The target is a DUF2004 domain-containing protein from Chitinophaga, possibly a single domain of it. Its site is a set of strands and nearby loops mixing hydrophobic and acidic side chains.

Target sequence: MLYNFPYFGDINISDLEEYYSLDITLLEKPVSIDMNFIEQAIDQTLANTTHTFLENLALYREQTNKYIYQDFFERAGETHPYITDMLEELEDADLLNMEDDPAKKAQYERNGFDDRSVYLLQKLQLKRIGLYPDSDDYFAIFDYTFDLDGSPCNQVLVVITDHRGVPQQVDWES

The starting binder is a nanobody: QVQLQESGGGLVQPGGSLRLSCAASGTDFRYNRMGWYRQAPGKERELVASIILKTRIDYAESVEGRFTISRDNVKNTLYLQMNSLKPEDTAMYYCRDDRTKSWGQGTQVTVSS

Predicted starting complex, target first:
Amino acid sequence: MLYNFPYFGDINISDLEEYYSLDITLLEKPVSIDMNFIEQAIDQTLANTTHTFLENLALYREQTNKYIYQDFFERAGETHPYITDMLEELEDADLLNMEDDPAKKAQYERNGFDDRSVYLLQKLQLKRIGLYPDSDDYFAIFDYTFDLDGSPCNQVLVVITDHRGVPQQVDWES
Amino acid sequence: QVQLQESGGGLVQPGGSLRLSCAASGTDFRYNRMGWYRQAPGKERELVASIILKTRIDYAESVEGRFTISRDNVKNTLYLQMNSLKPEDTAMYYCRDDRTKSWGQGTQVTVSS
Repeated sequence: MLYNFPYFGDINISDLEEYYSLDITLLEKPVSIDMNFIEQAIDQTLANTTHTFLENLALYREQTNKYIYQDFFERAGETHPYITDMLEELEDADLLNMEDDPAKKAQYERNGFDDRSVYLLQKLQLKRIGLYPDSDDYFAIFDYTFDLDGSPCNQVLVVITDHRGVPQQVDWES
Repeated sequence: QVQLQESGGGLVQPGGSLRLSCAASGTDFRYNRMGWYRQAPGKERELVASIILKTRIDYAESVEGRFTISRDNVKNTLYLQMNSLKPEDTAMYYCRDDRTKSWGQGTQVTVSS
């Protein structure tokens, strides 16, 4: 049975591959999206759920980003340790190089950073959205990281969501 | 195809410690729920501990506080640190990738004086 998914087009949901991936532009930034399947087939209900998820990526990016900030300021989660661990590896010159706005860069050069942790938090960028429609544990994982020297860092901050894009947990991987 | 291989079992006195390892090959398991299960002779296989990523961890009540599950994403290896071992911990211990439903071959843990 062919089923049309946003971005991915027609896929035979009765004869799935294990993995589908492509790059999109989301809110003016490049993001990779992938779908991951263990089973060789899904029913139309799960396909519809996945379709709806793919229609709402911008909303879900906003929701996961907001959740990251909440997790950071509450101090009990994984975002604050992720940021502070990254800061141990960075000098102020590295932080300045992450700022593209010349006026803001000049302001930081004159005044320093009020809070290096909040500055770095504001530089987190969504890089990947992974869907796992046939997982019992979560529906999607959003990978956030930094660009250093023009390349994404290997350490990623992840947000796990359900099928409605509701954030469930922040964690991080290296 | 996921392949899982356990090691680190053996004989130990009550109150002793063992560290089990499970080497994974094939698919990257970073995002999959991984678990340790055990089966004593004549009993059902039971969950001991499971982990997703680094911090989403569950333990069976019988082992909480004594066992620690962890993972090393560079080595693609799952661990179970077992402390304060008791005779009732005697079992064959299995590593499982819960998403793919793949099992290792098992490693024997025997706790006796």

All structures and binding effects here are inferred by computation, not observed. Numbering runs sequentially along each chain, not by an antibody scheme. Each mutant is made from the incumbent, the best binder so far.

Q: In the binder, CDR1's Y31 touches target I141 and hydrogen-bonds to Y138 and D143, while CDR2's L53 rests on target V158, I160, D171 and E173. Up, down or flat: how does Y31R/L53T affect binding?

A: Down, by prediction. No reliable pose emerges. Lost hydrophobic contact may matter, but neither mutation is isolated.

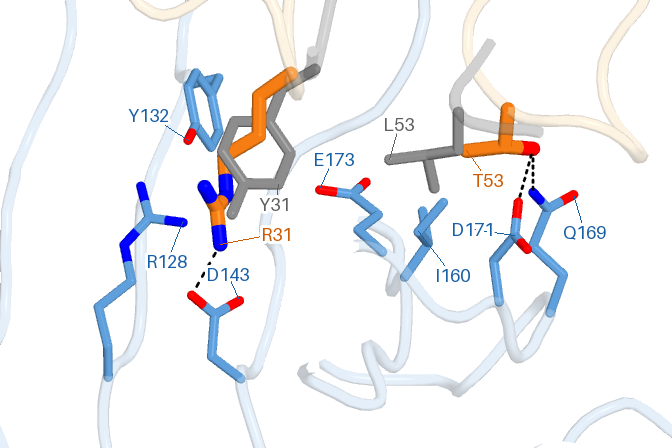
Y31R/L53T near target D143, I160 and D171, with old side chains gray, new ones orange and target residues blue. Only one of the repeated predictions is pictured each time, with dashes for its possible hydrogen bonds; some don't hold up in repeat predictions, and the text doesn't count them.

Q: L53F/R99V changes that leucine and CDR3's R99, which contacts target N36 and I38 and pairs with D134. Should I worry about binding?

A: Yes, it is predicted to worsen. Without a dependable pose, crowding at 53 and a lost salt bridge remain guesses.

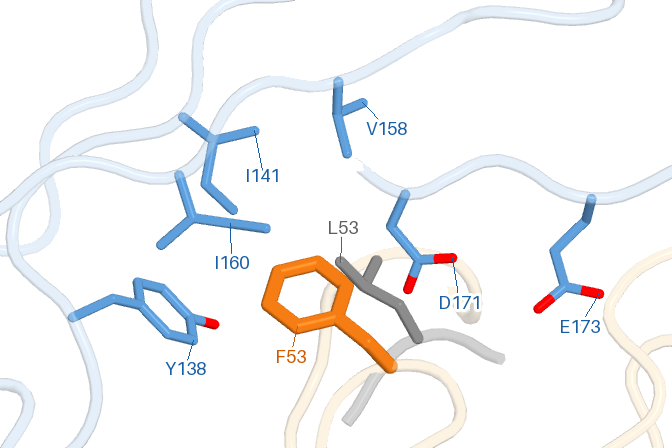
L53F near target V158, I160 and D171.

Q: Binder N32 grazes target Y138, and K54's backbone hydrogen-bonds to target D171. Is N32R/K54R a downgrade from the incumbent?

A: No, essentially a lateral move in the model, and it is not kept. R32 still grazes Y138. R54 forms salt bridges with target E78 and D171 and contacts W172, but binder T55 and R99 lose contacts, perhaps cancelling the gain.

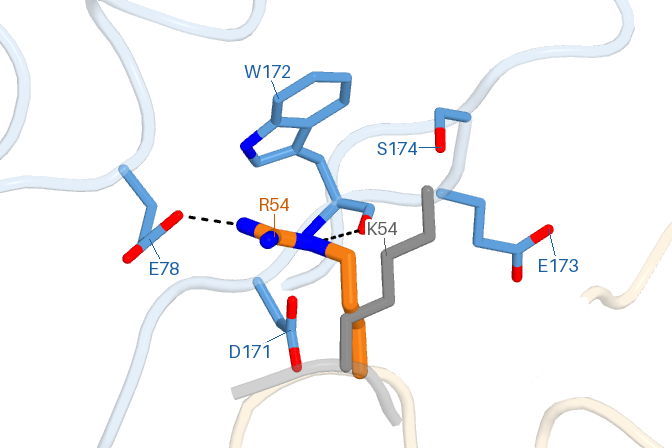
K54R near target E78, D171 and W172.

Q: Y31L/K54G replaces the residues bonded to target D143 and, through backbone, D171. Which direction does affinity move?

A: Downward, as computed, with no clear pose. Leucine cannot keep the D143 bond, and glycine may loosen the loop.

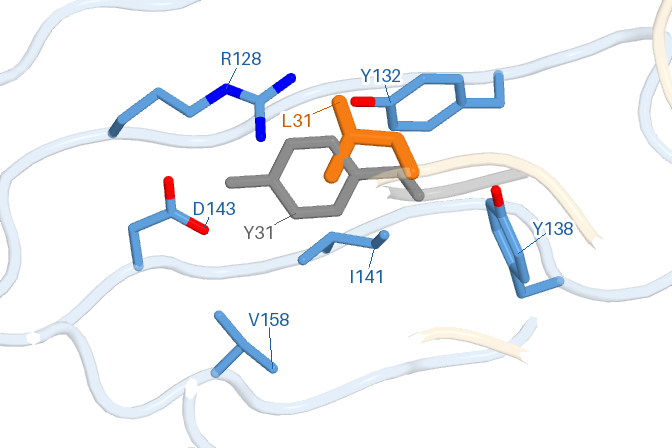
Y31L, overlaid on the earlier pose, near target I141 and D143.

Q: In CDR2, I52 lies against target D137 and Y138, while T55 touches target E78 and hydrogen-bonds to Q169 and D171. Is binding up, down or flat with I52E/T55I?

A: Down, the model says, and the placement is uncertain. Glutamate may be repelled by D137, though either mutation could be responsible.

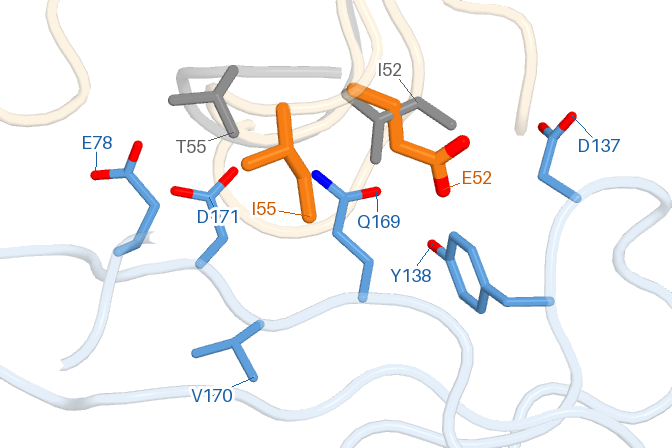
I52E/T55I, overlaid on the earlier pose, near target D137, Q169 and D171.

Q: T55I alone changes the partner of target Q169 and D171. Is that cause for concern?

A: Yes, weaker binding is expected, and no firm pose appears. Isoleucine is branched like threonine but lacks its hydroxyl, suggesting that those hydrogen bonds matter.

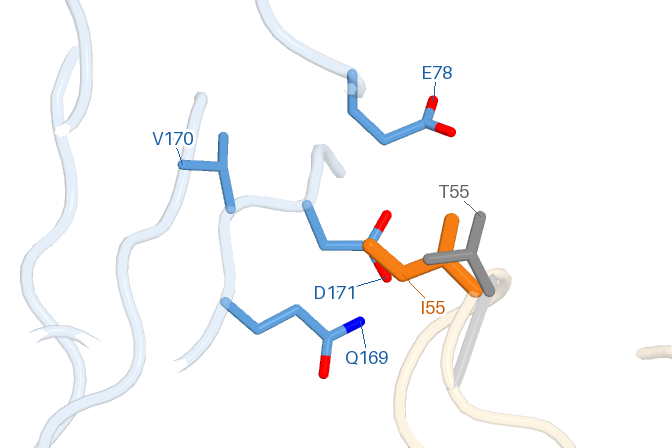
T55I, overlaid on the earlier pose, near target E78, Q169 and D171.

Q: Y31Q replaces the tyrosine contacting target Y138, I141 and D143. Should it be considered a downgrade?

A: No, a predicted upgrade, and it becomes the incumbent. Q31 keeps those contacts and adds hydrogen bonds to target R128, Y132 and E173. Its amide both donates and accepts, which probably suits this polar cluster. Elsewhere, binder R30 gains a salt bridge to target E173, while binder N73 and R99 lose polar contacts.

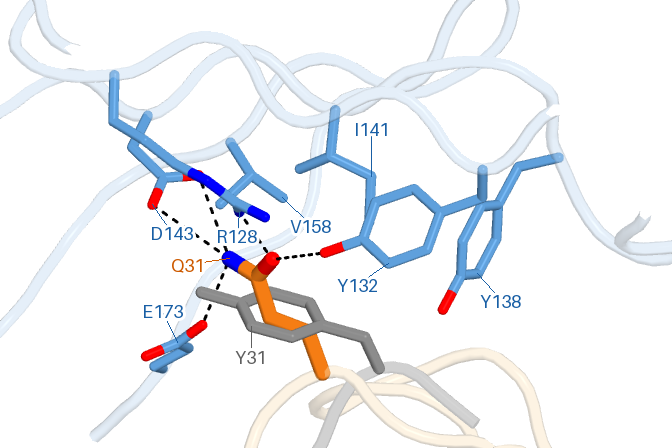
Y31Q near target R128, Y132, D143 and E173.

Q: Binder I52 touches target D137 and Y138, and K54 now leans on target W172. Which way does affinity move with I52F/K54S?

A: Upward, by prediction, and both are carried forward. F52 lies against target Y138, I141 and I160, plausibly filling a hydrophobic patch. S54 hydrogen-bonds to target D171 and the W172 backbone. Binder K101 also gains a salt bridge to target D136. The credit cannot be divided here.

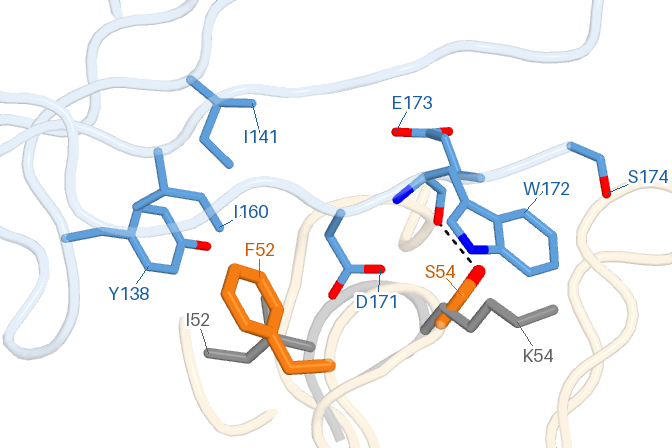
I52F/K54S near target Y138, I141, I160 and W172.

Q: L53P/S54R alters the leucine on target V158, I160 and D171 and the serine bonded to D171 and W172. Up, down or flat?

A: Down, as modelled, and the binder sits differently. P53 only brushes target E18, while R54 reaches target L16, E18 and I38 through Q40. Proline may distort CDR2, though its effect is not isolated.

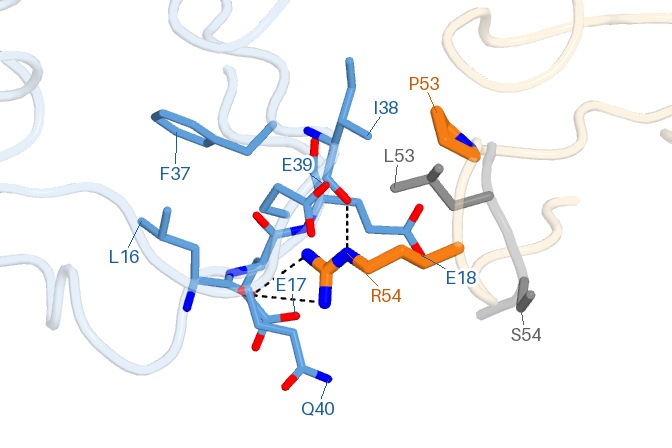
L53P/S54R near target L16, E18 and I38, with the old binder overlaid on the new pose.

Q: F52L replaces the ring against target Y138, I141 and I160. Should I be worried?

A: Yes, binding is predicted to worsen greatly, with no trustworthy pose. Hydrophobicity alone seems insufficient, and the broad, flat ring probably matters.

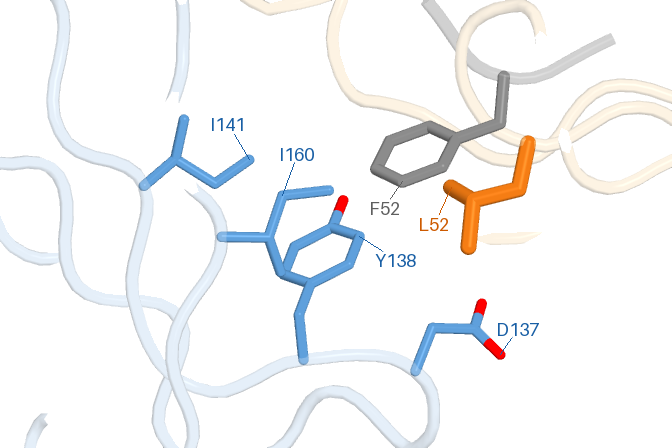
F52L near target Y138, I141 and I160.

Q: CDR1's R33 forms a salt bridge with target D137. Does R33H count as a downgrade?

A: No, it is computed to be about level, and the incumbent stays. H33 hydrogen-bonds to D137, apparently an adequate substitute.

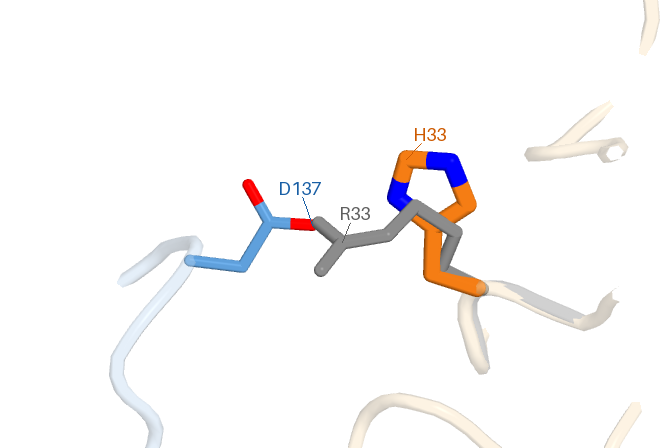
R33H beside target D137.

Q: Binder F52 covers target Y138, I141 and I160, and CDR3's K101 pairs with target D136. Where does affinity go with F52D/K101Y?

A: Steeply downward in the prediction, with no settled pose. A charge on the hydrophobic patch is a likely cause, and the lost salt bridge may contribute.

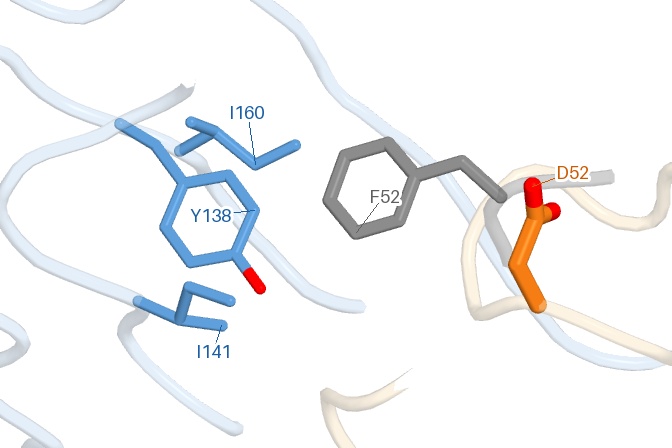
F52D near target Y138, I141 and I160.

Q: Binder R33 pairs with target D137, and CDR2's R56 rests on target Q169. Up, down or flat for R33Y/R56Y?

A: Far down, as computed. The binder cannot be placed reliably, so contacts do not explain the loss.

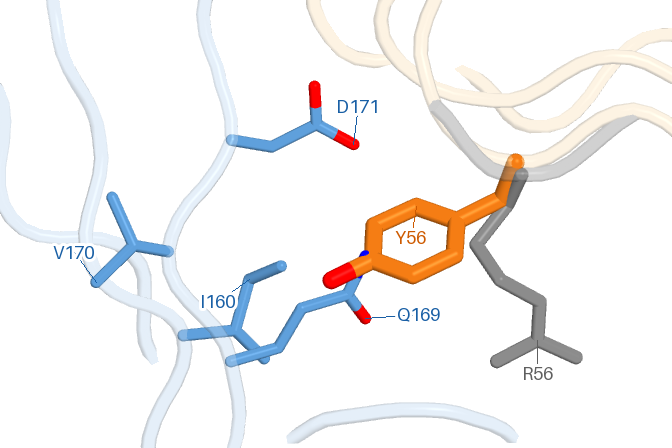
R56Y, overlaid on the earlier pose, near target I160 and Q169.

Q: Binder Q31 bonds to target R128, Y132, D143 and E173, while R99 now touches target I38, Y132 and S135. Should Q31Y/R99F worry me?

A: Yes, much weaker binding is expected, and no convincing pose forms. Undoing Q31's network probably hurts, while R99F's share is unknown.

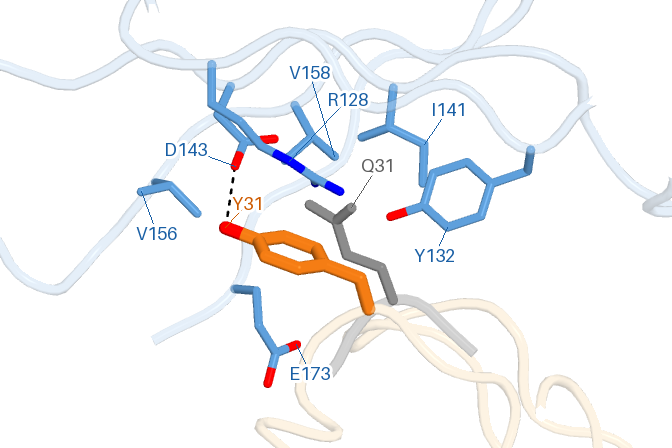
Q31Y near target R128, Y132, D143 and E173.

Q: In CDR1, D28 has no consistent partner, and R33 pairs with target D137. Is D28T/R33K a step down?

A: No, a predicted step up, giving a new incumbent. T28 merely skims target N36, and K33 keeps the salt bridge. Binder R30 gains one with target D143 and touches E173, though it nears the like-charged R128. Shedding a negative charge near an acidic site may help, but neither mutation is tested alone.

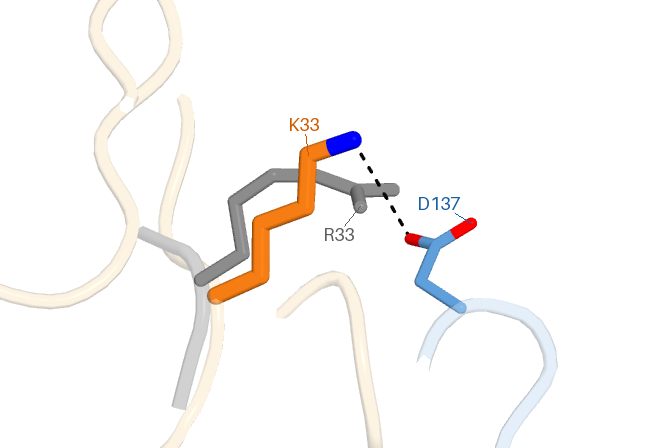
R33K beside target D137.

Q: Binder S54 hydrogen-bonds to target D171 and the W172 backbone. In which direction does S54I move affinity?

A: Downward, in the model. I54 keeps the backbone bond to D171 and touches target W172 and E173, but loses the W172 hydrogen bond. Its branched bulk may hinder a close approach.

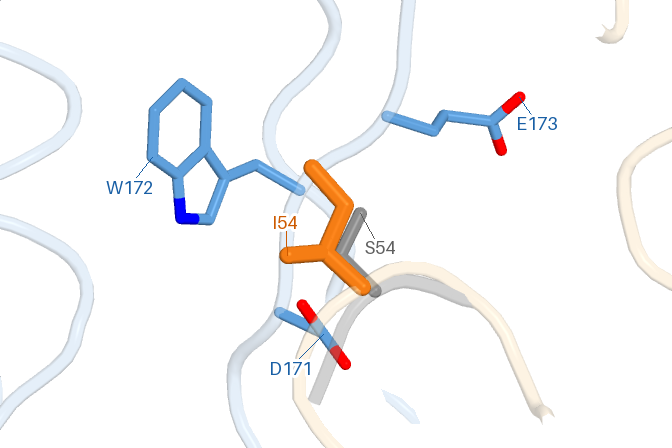
S54I near target D171, W172 and E173.

Q: S54A changes the same serine beside target D171 and W172. Up, down or flat?

A: Flat, by prediction, so serine stays. A54 bonds to both through its backbone, suggesting that the hydroxyl is dispensable.

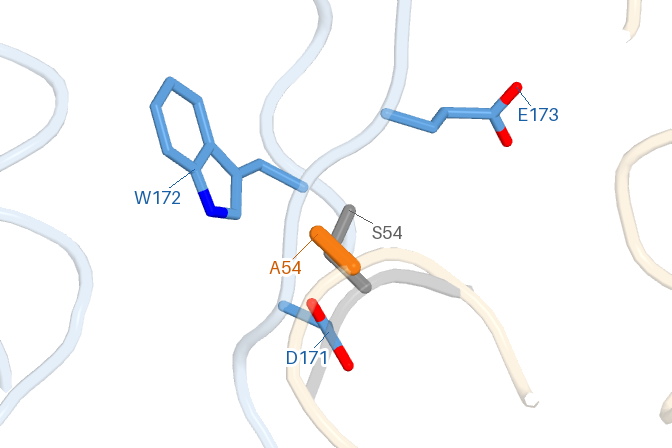
S54A near target D171, W172 and E173.

Q: L53K replaces the leucine on target V158, I160 and D171. Need I fear for binding?

A: Yes, it is predicted to fall sharply, leaving no credible pose. Despite the acids nearby, burying a charge against V158 and I160 is probably costly.

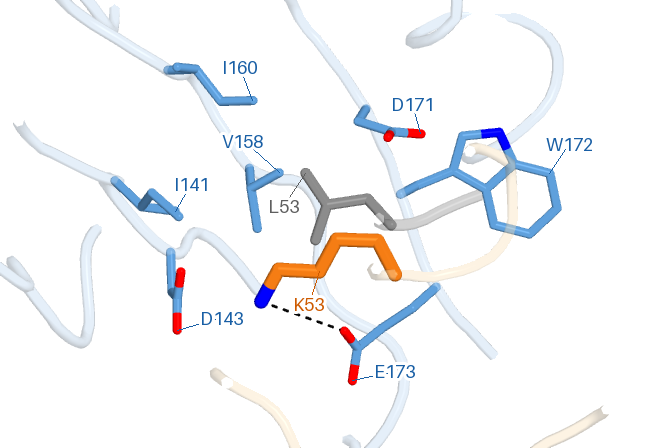
L53K near target V158, I160 and D171.

The best design carries D28T/Y31Q/R33K/I52F/K54S. It is predicted to bind far better than the start, with moderate confidence in its interface.

Final sequence: QVQLQESGGGLVQPGGSLRLSCAASGTTFRQNKMGWYRQAPGKERELVASIFLSTRIDYAESVEGRFTISRDNVKNTLYLQMNSLKPEDTAMYYCRDDRTKSWGQGTQVTVSS

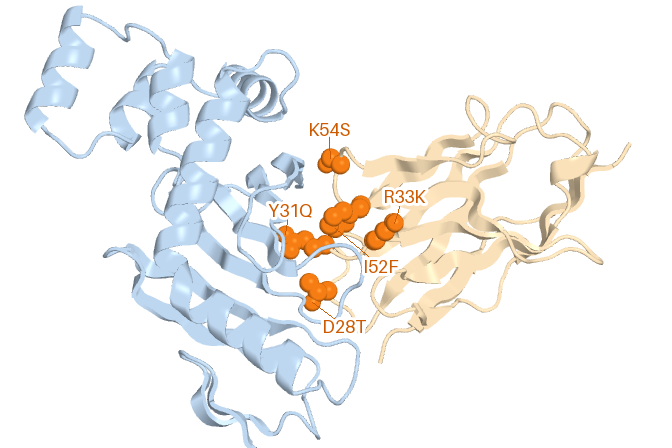
The final complex, with the target pale blue, the binder pale orange and the mutated side chains as orange spheres.

The predictions favor an interface carried by the binder's CDR1 and CDR2. They prefer glutamine at 31, bonding to target R128, Y132, D143 and E173, and phenylalanine at 52 with leucine at 53, covering target Y138, I141, V158 and I160. Position 54 suits a small residue, serine or alanine, beside target W172, and 55 suits threonine, bonding to target Q169 and D171. Around this core, binder R30, K33 and K101 meet target acids, although histidine also appears tolerable at 33.

The predictions disfavor charges on the hydrophobic patch, loss of the ring at 52, and isoleucine at 54 or 55. They also suggest that extra salt bridges need not help when other contacts are lost along the way.